Antibody variants against bacterial thioredoxin

The target, bacterial thioredoxin: MSTAIGEVNDDNFEREVLQSEEPVLVDFWAEWCAPCRALAPTVEALAMDWAERGRVVKLNVDDSPRTTARYDVRGIPTLILFKDGAEIERLLGAASKTEIVRKVDPYMGRNVN

The starting antibody Fv, with VH and VL each numbered sequentially: VH: QVQLQESGPGLVKPSETLSLTCTVSGFSMNLPDNHWVRQAPGKGLEWLGVINNLGDTFYNTPFTSRLTISVDTSKNQFSLKLSSVTAADTAVYYCARLPERNEVHWGQGTLVTVSS VL: EIVLTQSPDFQSVTPKEKVTITCRASQSVGNALHWYQQKPDQSPKLLIKHASTLVSGIPSRFSGSGSGTDFTLTINSLEAEDAATYYCQQTYGAEETFGQGTKLEIK

Predicted structure:
Amino acid sequence: MSTAIGEVNDDNFEREVLQSEEPVLVDFWAEWCAPCRALAPTVEALAMDWAERGRVVKLNVDDSPRTTARYDVRGIPTLILFKDGAEIERLLGAASKTEIVRKVDPYMGRNVN
Amino acid sequence: QVQLQESGPGLVKPSETLSLTCTVSGFSMNLPDNHWVRQAPGKGLEWLGVINNLGDTFYNTPFTSRLTISVDTSKNQFSLKLSSVTAADTAVYYCARLPERNEVHWGQGTLVTVSS
Amino acid sequence: EIVLTQSPDFQSVTPKEKVTITCRASQSVGNALHWYQQKPDQSPKLLIKHASTLVSGIPSRFSGSGSGTDFTLTINSLEAEDAATYYCQQTYGAEETFGQGTKLEIK
């Protein structure tokens, strides 16, 4: 498991995601979810690629029922992109790397280089 | 209170396609994964694959060329098709859901015999 | 591919004895290792989740331990109704796997 991806839960979601100055991609997952486990290497690689342009965090739906309900997550994996305190994009299911990049990359910040 | 029931033909001829349906009843607000597991007579459990309510599938590697799992949410059903069967595919086939954190639900299982 | 190897394959046991069953994973699975009991003509039943958490409704004579690659299911003071086949299952990988099973019979 890469250390590039932070963890969030019901207690810190507001601070870490909604109040973030960077775009934040939230990976809604659970330990029992095989498609989530299959997606994880892709999300981890993207977190490294975006490291200076935005954040990627994970939220375990078994541990964070309030946030899961707030965003009406009815299936996992679900990726939700937040920017400026609002949901911007949502990908349902184990989306391909190409589809995730297509939907998310336009909202990530500029390269600092 | 989630209940699962496998259904389908108990006898399938070699080289044909084995087709089973799992019907889910009961209420669940949680995010279910739906698994197929089989057990040859006198043998251990073999995980076949999984589908979620979003249609994502992942298969046990030896089965990737022969196995299709699908879901029909309007009927509360998910299905298994295994093509090109041989006698080695004779087994009890179980559908199972991982419910909320407290329990796992398994169907009764259905025996499928592959024989001429 | 994560292979789970159980030991022993079979054990004939006397009631009231302590029984241990082991499960070794070919690579670390953290605590994503679960134990099932299967009696003849029945579906598997979850006993222990996440290596050591006893499932509600399961008798306290069952316990689990271990992490990483080496796991143990213990039945403290075996009862006749515990005659069954026991399986470990890992859910760390994208593909899930079961151990080959351990059959317990009463002498």

All structures and outcomes here are computed predictions, and none has been checked by experiment.

1. Q: VH R101, in CDR-H3, forms a salt bridge with target D63. Say we make VH R101H: gain, loss, or no real change in predicted binding? A: No real change. Histidine finds no lasting contact, which suggests the salt bridge adds little. The starting design remains the incumbent, the best so far and the reference for the next step.

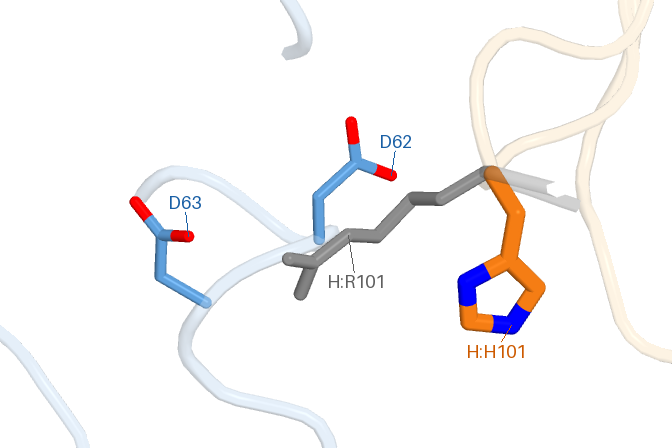
VH R101H beside target D62 and D63, with the old side chain gray, the new one orange and the target's residues blue. These views use one predicted model apiece and draw its polar contacts as dashes; the discussion ignores those that don't recur across predictions.

2. Q: In CDR-L3, VL Y92 grazes target R37 and VL A94 rests against target A38. Does VL Y92R+A94K weaken or strengthen the modelled association? A: It weakens it greatly, and the incumbent stays. The variant cannot be placed reliably. Two new positive charges near target R37 may be repelled, but neither mutation can be singled out.

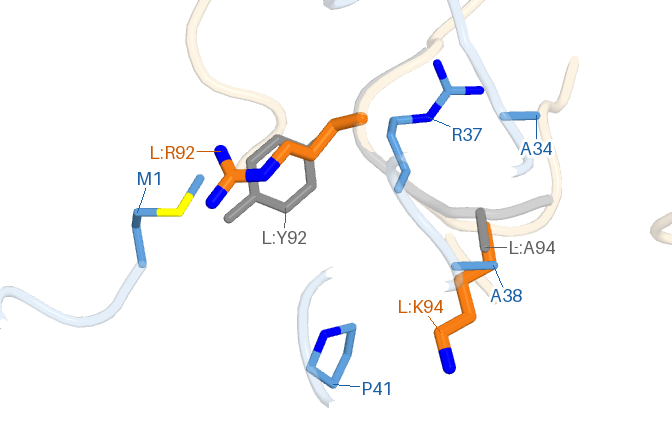
VL Y92R+A94K overlaid on the incumbent's pose, near target A34, R37, A38 and P41.

3. Q: VL Y92F removes only the hydroxyl from the tyrosine that grazes target R37. Does it affect predicted binding? A: It seems to: binding weakens sharply, and the mutation is dropped. No dependable binding geometry emerges, and the tyrosine's slight contact does not explain so large a loss.

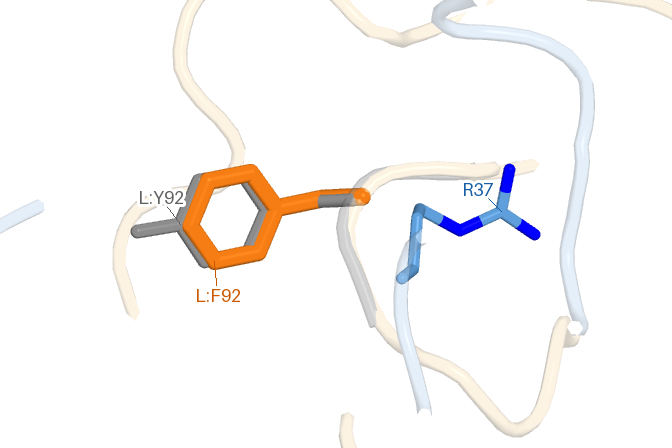
VL Y92F overlaid on the incumbent's pose, with target R37.

4. Q: VH P32, in CDR-H1, only brushes target W32. Is VH P32A predicted to be a stronger binder? A: Yes, much stronger, and it becomes the incumbent. Alanine touches W32 just as lightly, but neighbouring VH L31 gains a backbone-to-backbone hydrogen bond with target R74. Removing proline's rigid ring probably lets the loop settle against the target's main chain.

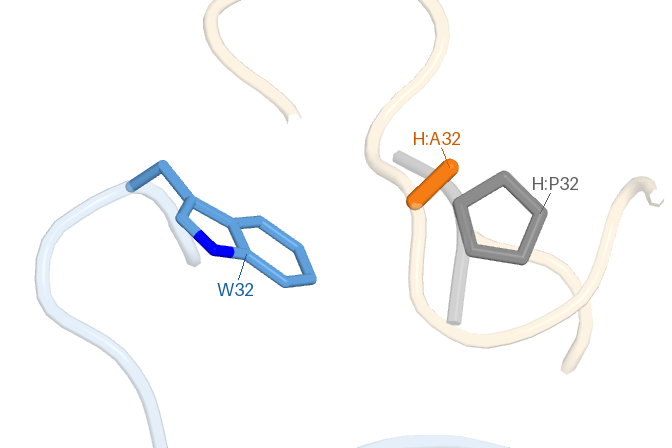
VH P32A beside target W32.

5. Q: VH L31 lies against target W32, R74, G75 and I76, and VL A94 against target A38. Say we introduce VH L31F + VL A94F: gain, loss, or no real change in computed binding? A: No real change, so neither is kept. VH F31 adds target V73 to the existing contacts, and VL F94 adds target A34 and R37. Further contacts form nearby, but VH D33 loses its hold on target W32, C33 and A34. The larger rings may simply trade some interactions for others.

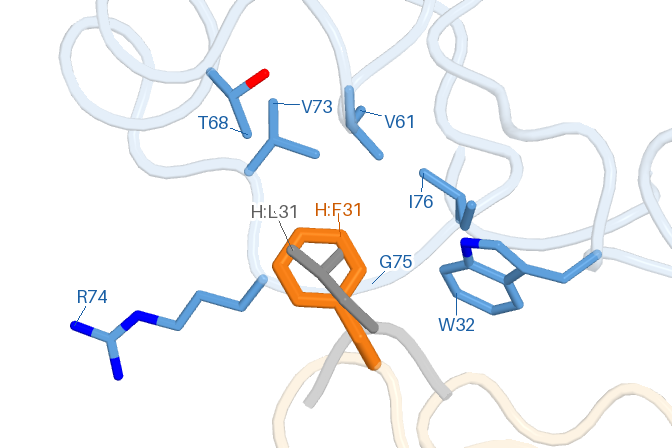
VH L31F among target W32, V73, R74, G75 and I76.

6. Q: VH N102, in CDR-H3, has no consistent contact with the target. Does VH N102R weaken or strengthen the predicted association? A: It does neither, and the incumbent stands. Arginine also finds no partner, so its added length and charge presumably go unused.

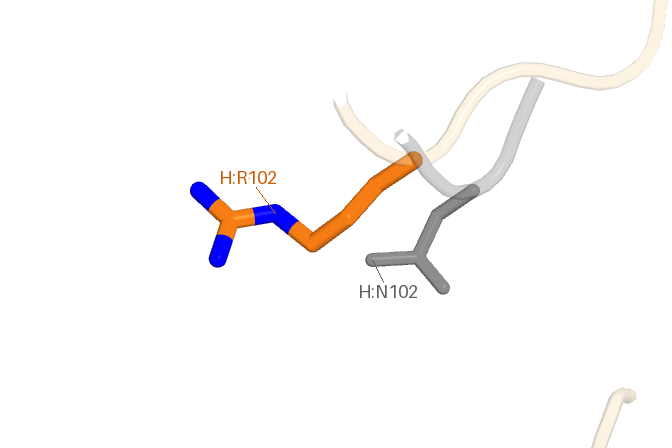
VH N102R, with no target residue near enough to draw.

7. Q: VL Y92E puts an acid in place of the tyrosine that skims target R37. Does it affect modelled binding? A: It doesn't appear to, and tyrosine stays. Glutamate also only skims R37, forming no salt bridge. The contacts leave unexplained why this position accepts glutamate yet rejects the far more similar phenylalanine.

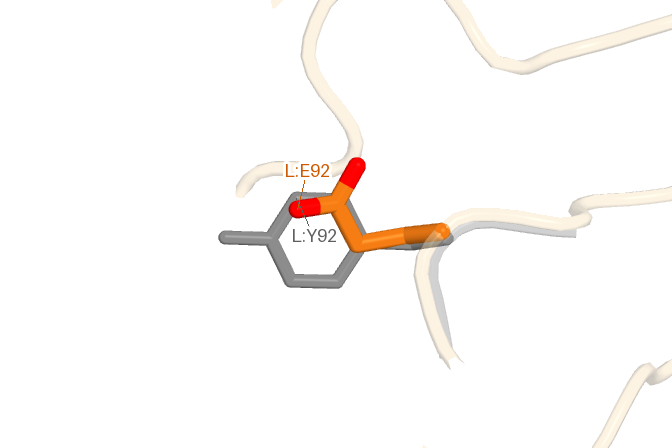
VL Y92E, with no target residue within drawing range.

8. Q: The backbone of VL G93, in CDR-L3, hydrogen-bonds to target R37. Is VL G93D expected to be a stronger binder? A: No, a far weaker one, and it is set aside. The hydrogen bond disappears, and aspartate hardly meets R37 despite their opposite charges. Glycine may permit a backbone shape that presents a carbonyl to the arginine and that aspartate cannot easily adopt.

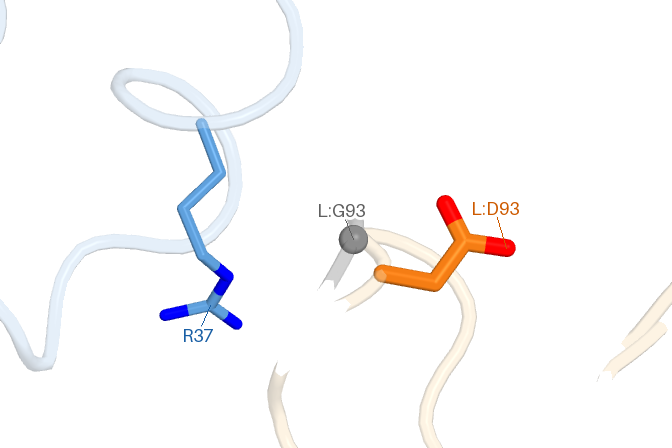
VL G93D beside target R37.

9. Q: VH P99, in CDR-H3, sits against target W32. Say we make VH P99S: gain, loss, or no real change in predicted binding? A: Gain, and it joins VH P32A in the incumbent. The serine's backbone hydrogen-bonds to target W32, and the backbone of VH R101 now bonds to target D62. Both bonds use the binder's main chain, so release from proline probably matters more than serine's hydroxyl.

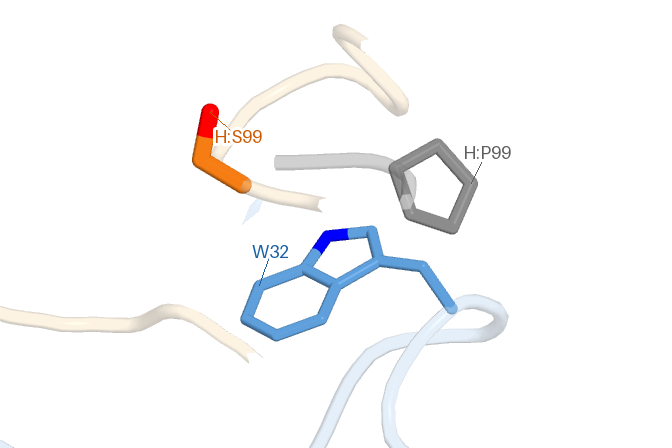
VH P99S beside target W32, with the previous binder overlaid on the new pose.

10. Q: VH L98, in the same loop, leans on target W32. Does VH L98V weaken or strengthen the computed association? A: It does neither, so the incumbent is unchanged. Valine still reaches the tryptophan, and a smaller hydrophobic side chain appears sufficient.

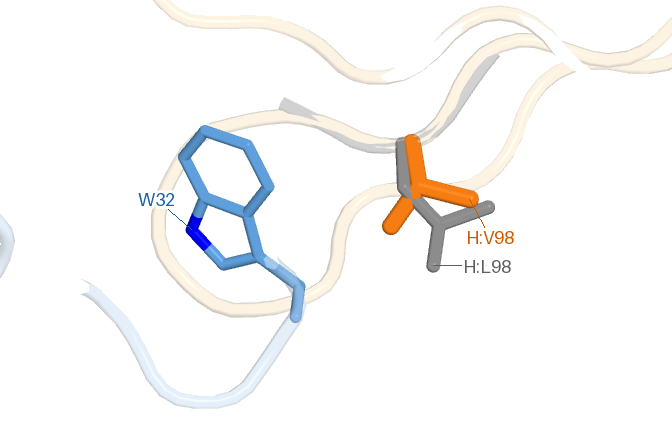
VH L98V beside target W32.

11. Q: VH S99 hydrogen-bonds to target W32 through its backbone. Does VH S99T affect predicted binding? A: It doesn't appear to, and serine is retained. Threonine makes the same bond, as one might expect of an interaction that does not use the side chain.

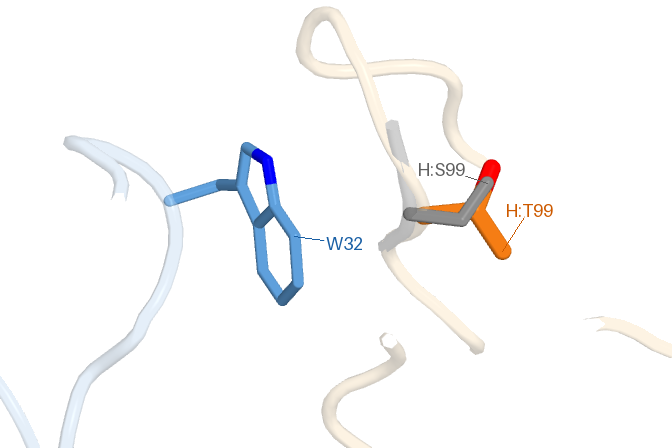
VH S99T beside target W32.

12. Q: VH N30, in CDR-H1, makes glancing contact with target R74. Is VH N30P modelled as a stronger binder? A: No, it binds about as well and is not adopted. Proline's contact with R74 is equally faint. The loop apparently tolerates a constrained backbone here better than at VH position 32.

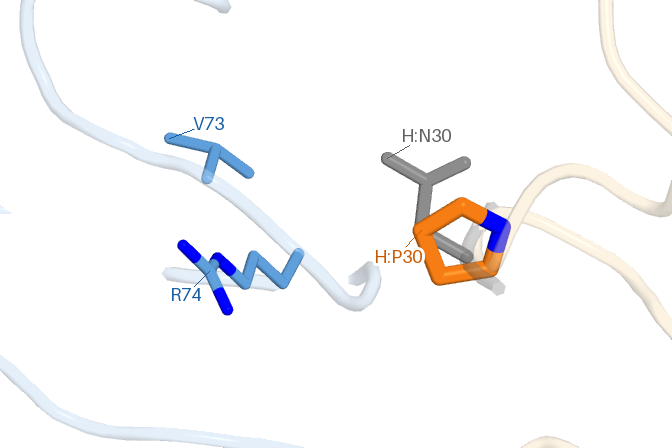
VH N30P near target V73 and R74.

13. Q: VH D33, in CDR-H1, contacts target W32 and C33 and hydrogen-bonds to the backbone of target A34, while VL A94 touches target A38. Say we introduce VH D33S + VL A94V: gain, loss, or no real change in predicted binding? A: Loss, and the incumbent holds. Serine retains only the W32 contact, and VH L31 slips off that tryptophan, although valine adds target R37 and VH R101 settles against target D62. Serine may be too short to reach the A34 backbone, but the two mutations' effects are not separated.

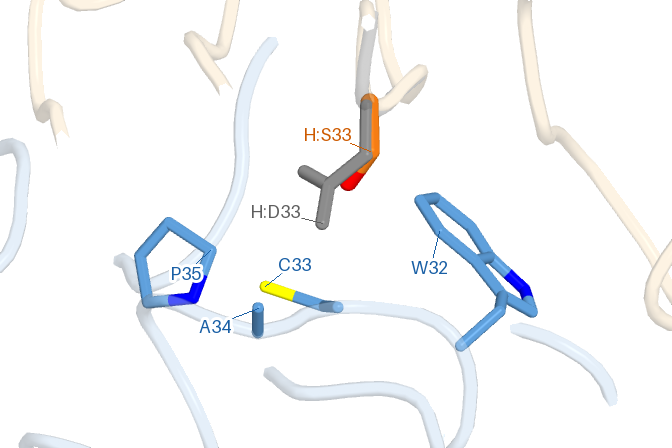
VH D33S with target W32, C33, A34 and P35.

14. Q: VH F58, in CDR-H2, covers target P35 and A38, and VH L98 meets target W32. Does VH F58V+L98V weaken or strengthen the modelled association? A: It strengthens it, and both mutations enter the incumbent. VH V58 fits against target A34 and P35, VH V98 keeps W32, and VH R101 gains contact with target D62. Since L98V alone is neutral in step 10, F58V is the likelier cause, perhaps because a compact side chain fits these small residues better than a ring does.

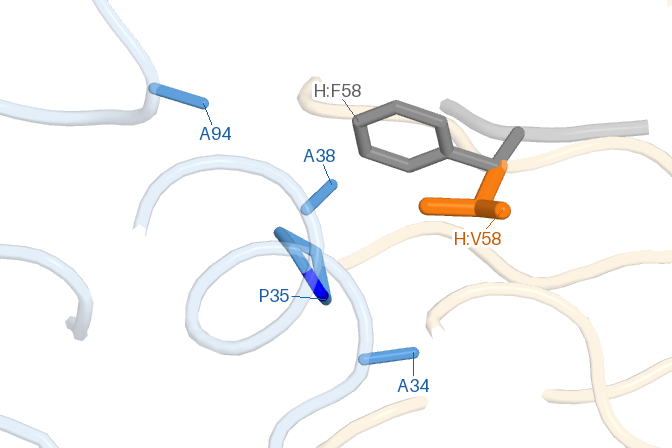
VH F58V with target A34, P35, A38 and A94.

15. Q: VH N52, in CDR-H2, hydrogen-bonds to the backbone of target I76. Does VH N52T affect computed binding? A: It doesn't appear to, and asparagine stays. Threonine gives up that bond and rests against target P35, while VH R101 gains a hydrogen bond to the backbone of target D62. These changes may roughly cancel.

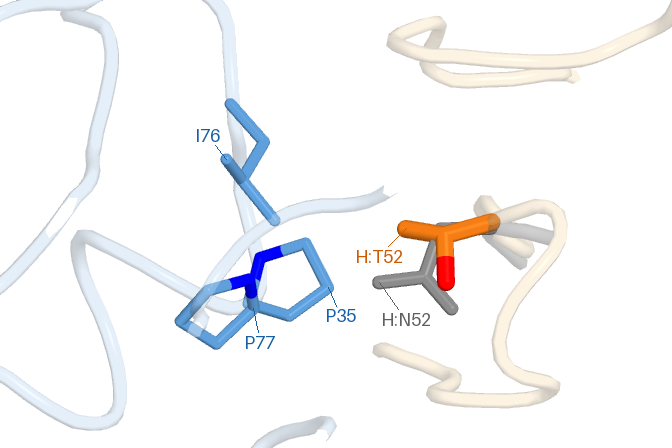
VH N52T with target P35, I76 and P77.

16. Q: VH N53 hydrogen-bonds to the backbone of target R74. VH D56 does the same at target A94 and lies along target P35, G93 and A94. Is VH N53T+D56M predicted to be a stronger binder? A: No, a weaker one, and neither mutation is kept. Threonine scarcely reaches R74, methionine adds target P77, and VH L54 loses target G93. Both hydrogen bonds are gone, and the added nonpolar contact probably cannot replace them, though either mutation could be responsible.

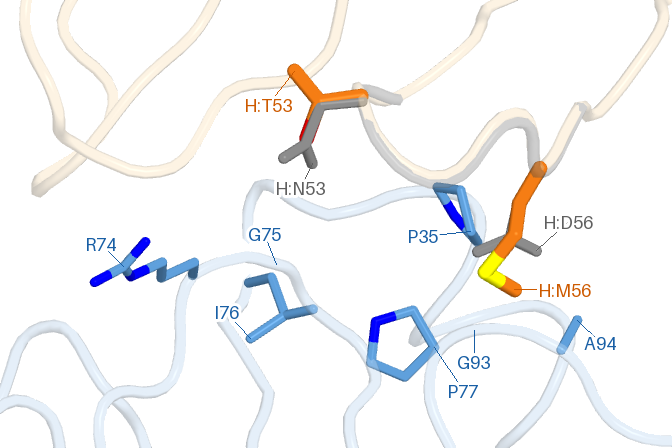
VH N53T+D56M with target P35, R74, P77, G93 and A94.

17. Q: The backbone of VH S99 bonds to target W32, while VH R101 lies against target D62 and bonds to it through its own backbone. Say we make VH S99Y+R101Y: gain, loss, or no real change in expected binding? A: No real change, and the incumbent remains. VH Y99 loses the hydrogen bond and only brushes W32. VH Y101 keeps the D62 interactions and adds hydrogen bonds to target D63 and the D62 backbone, which may compensate.

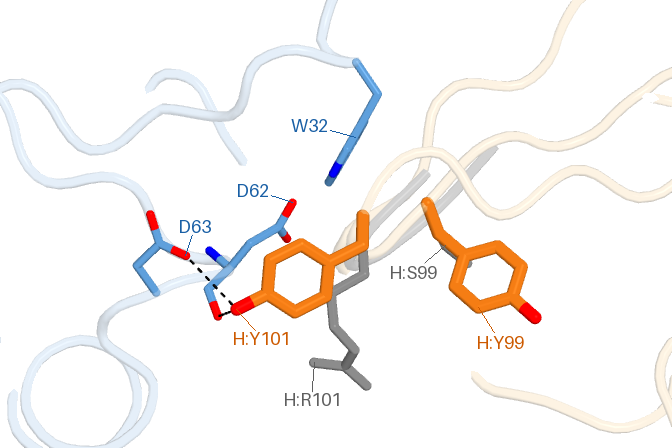
VH S99Y+R101Y with target W32, D62 and D63.

18. Q: VH D33 engages target W32, C33 and the A34 backbone, and VL A94 touches target A38. Does VH D33R + VL A94G weaken or strengthen the predicted association? A: It weakens it severely, and the pair is discarded. With no trustworthy placement, new contacts cannot be assigned. Arginine may be too bulky here and cannot accept a hydrogen bond as aspartate does, while glycine may loosen CDR-L3. Either could contribute.

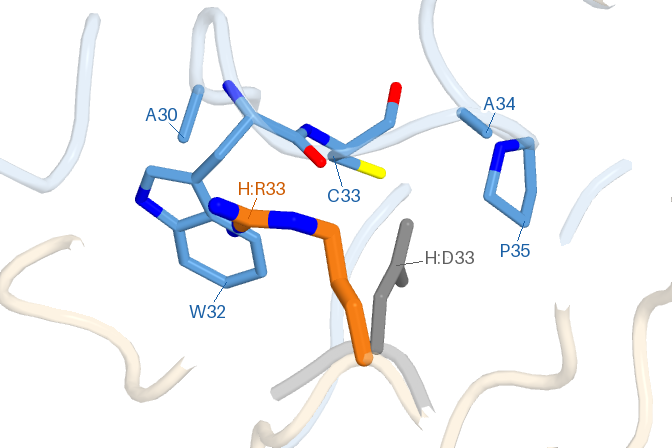
VH D33R overlaid on the incumbent's pose, with target A30, W32, C33, A34 and P35.

The best design in the series carries VH P32A+F58V+L98V+P99S with VL unchanged. It is predicted to bind far better than the start, and its interface is modelled with confidence.

Its sequence: VH: QVQLQESGPGLVKPSETLSLTCTVSGFSMNLADNHWVRQAPGKGLEWLGVINNLGDTVYNTPFTSRLTISVDTSKNQFSLKLSSVTAADTAVYYCARVSERNEVHWGQGTLVTVSS VL: EIVLTQSPDFQSVTPKEKVTITCRASQSVGNALHWYQQKPDQSPKLLIKHASTLVSGIPSRFSGSGSGTDFTLTINSLEAEDAATYYCQQTYGAEETFGQGTKLEIK

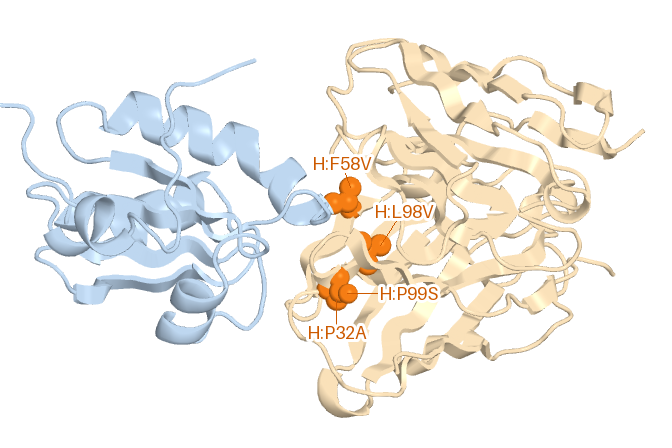
The whole final complex, with the target pale blue, the binder pale orange and the side chains that differ from the start as orange spheres.

The predictions favor a binder that surrounds target W32 and hydrogen-bonds to the exposed backbone of the target's loops. Hydrophobic side chains suit VH 31 and 98, beside the tryptophan, with leucine or valine serving at 98. Short polar side chains at VH D33, N52, N53 and D56 reach the backbone of target A34, I76, R74 and A94, respectively. Threonine is tolerated at VH 52, but paired mutations involving the other three fare worse. Nonpolar contact comes from VH L54, against target G75, I76 and G93, and from a compact residue such as valine at VH 58, against target A34 and P35.

On the VL side, the favored design holds target R37 with a salt bridge from VL E96 and backbone bonds from VL T91 and G93, while VL H50 bonds to target E31 and VL A94 meets target A38. Glycine is preferred to aspartate at VL 93, and tyrosine or glutamate to phenylalanine at VL 92. The predictions argue against proline at VH 32 and 99, and against making VL 92 and 94 both basic. The substitutions tried at VH 30, 101 and 102 make little predicted difference.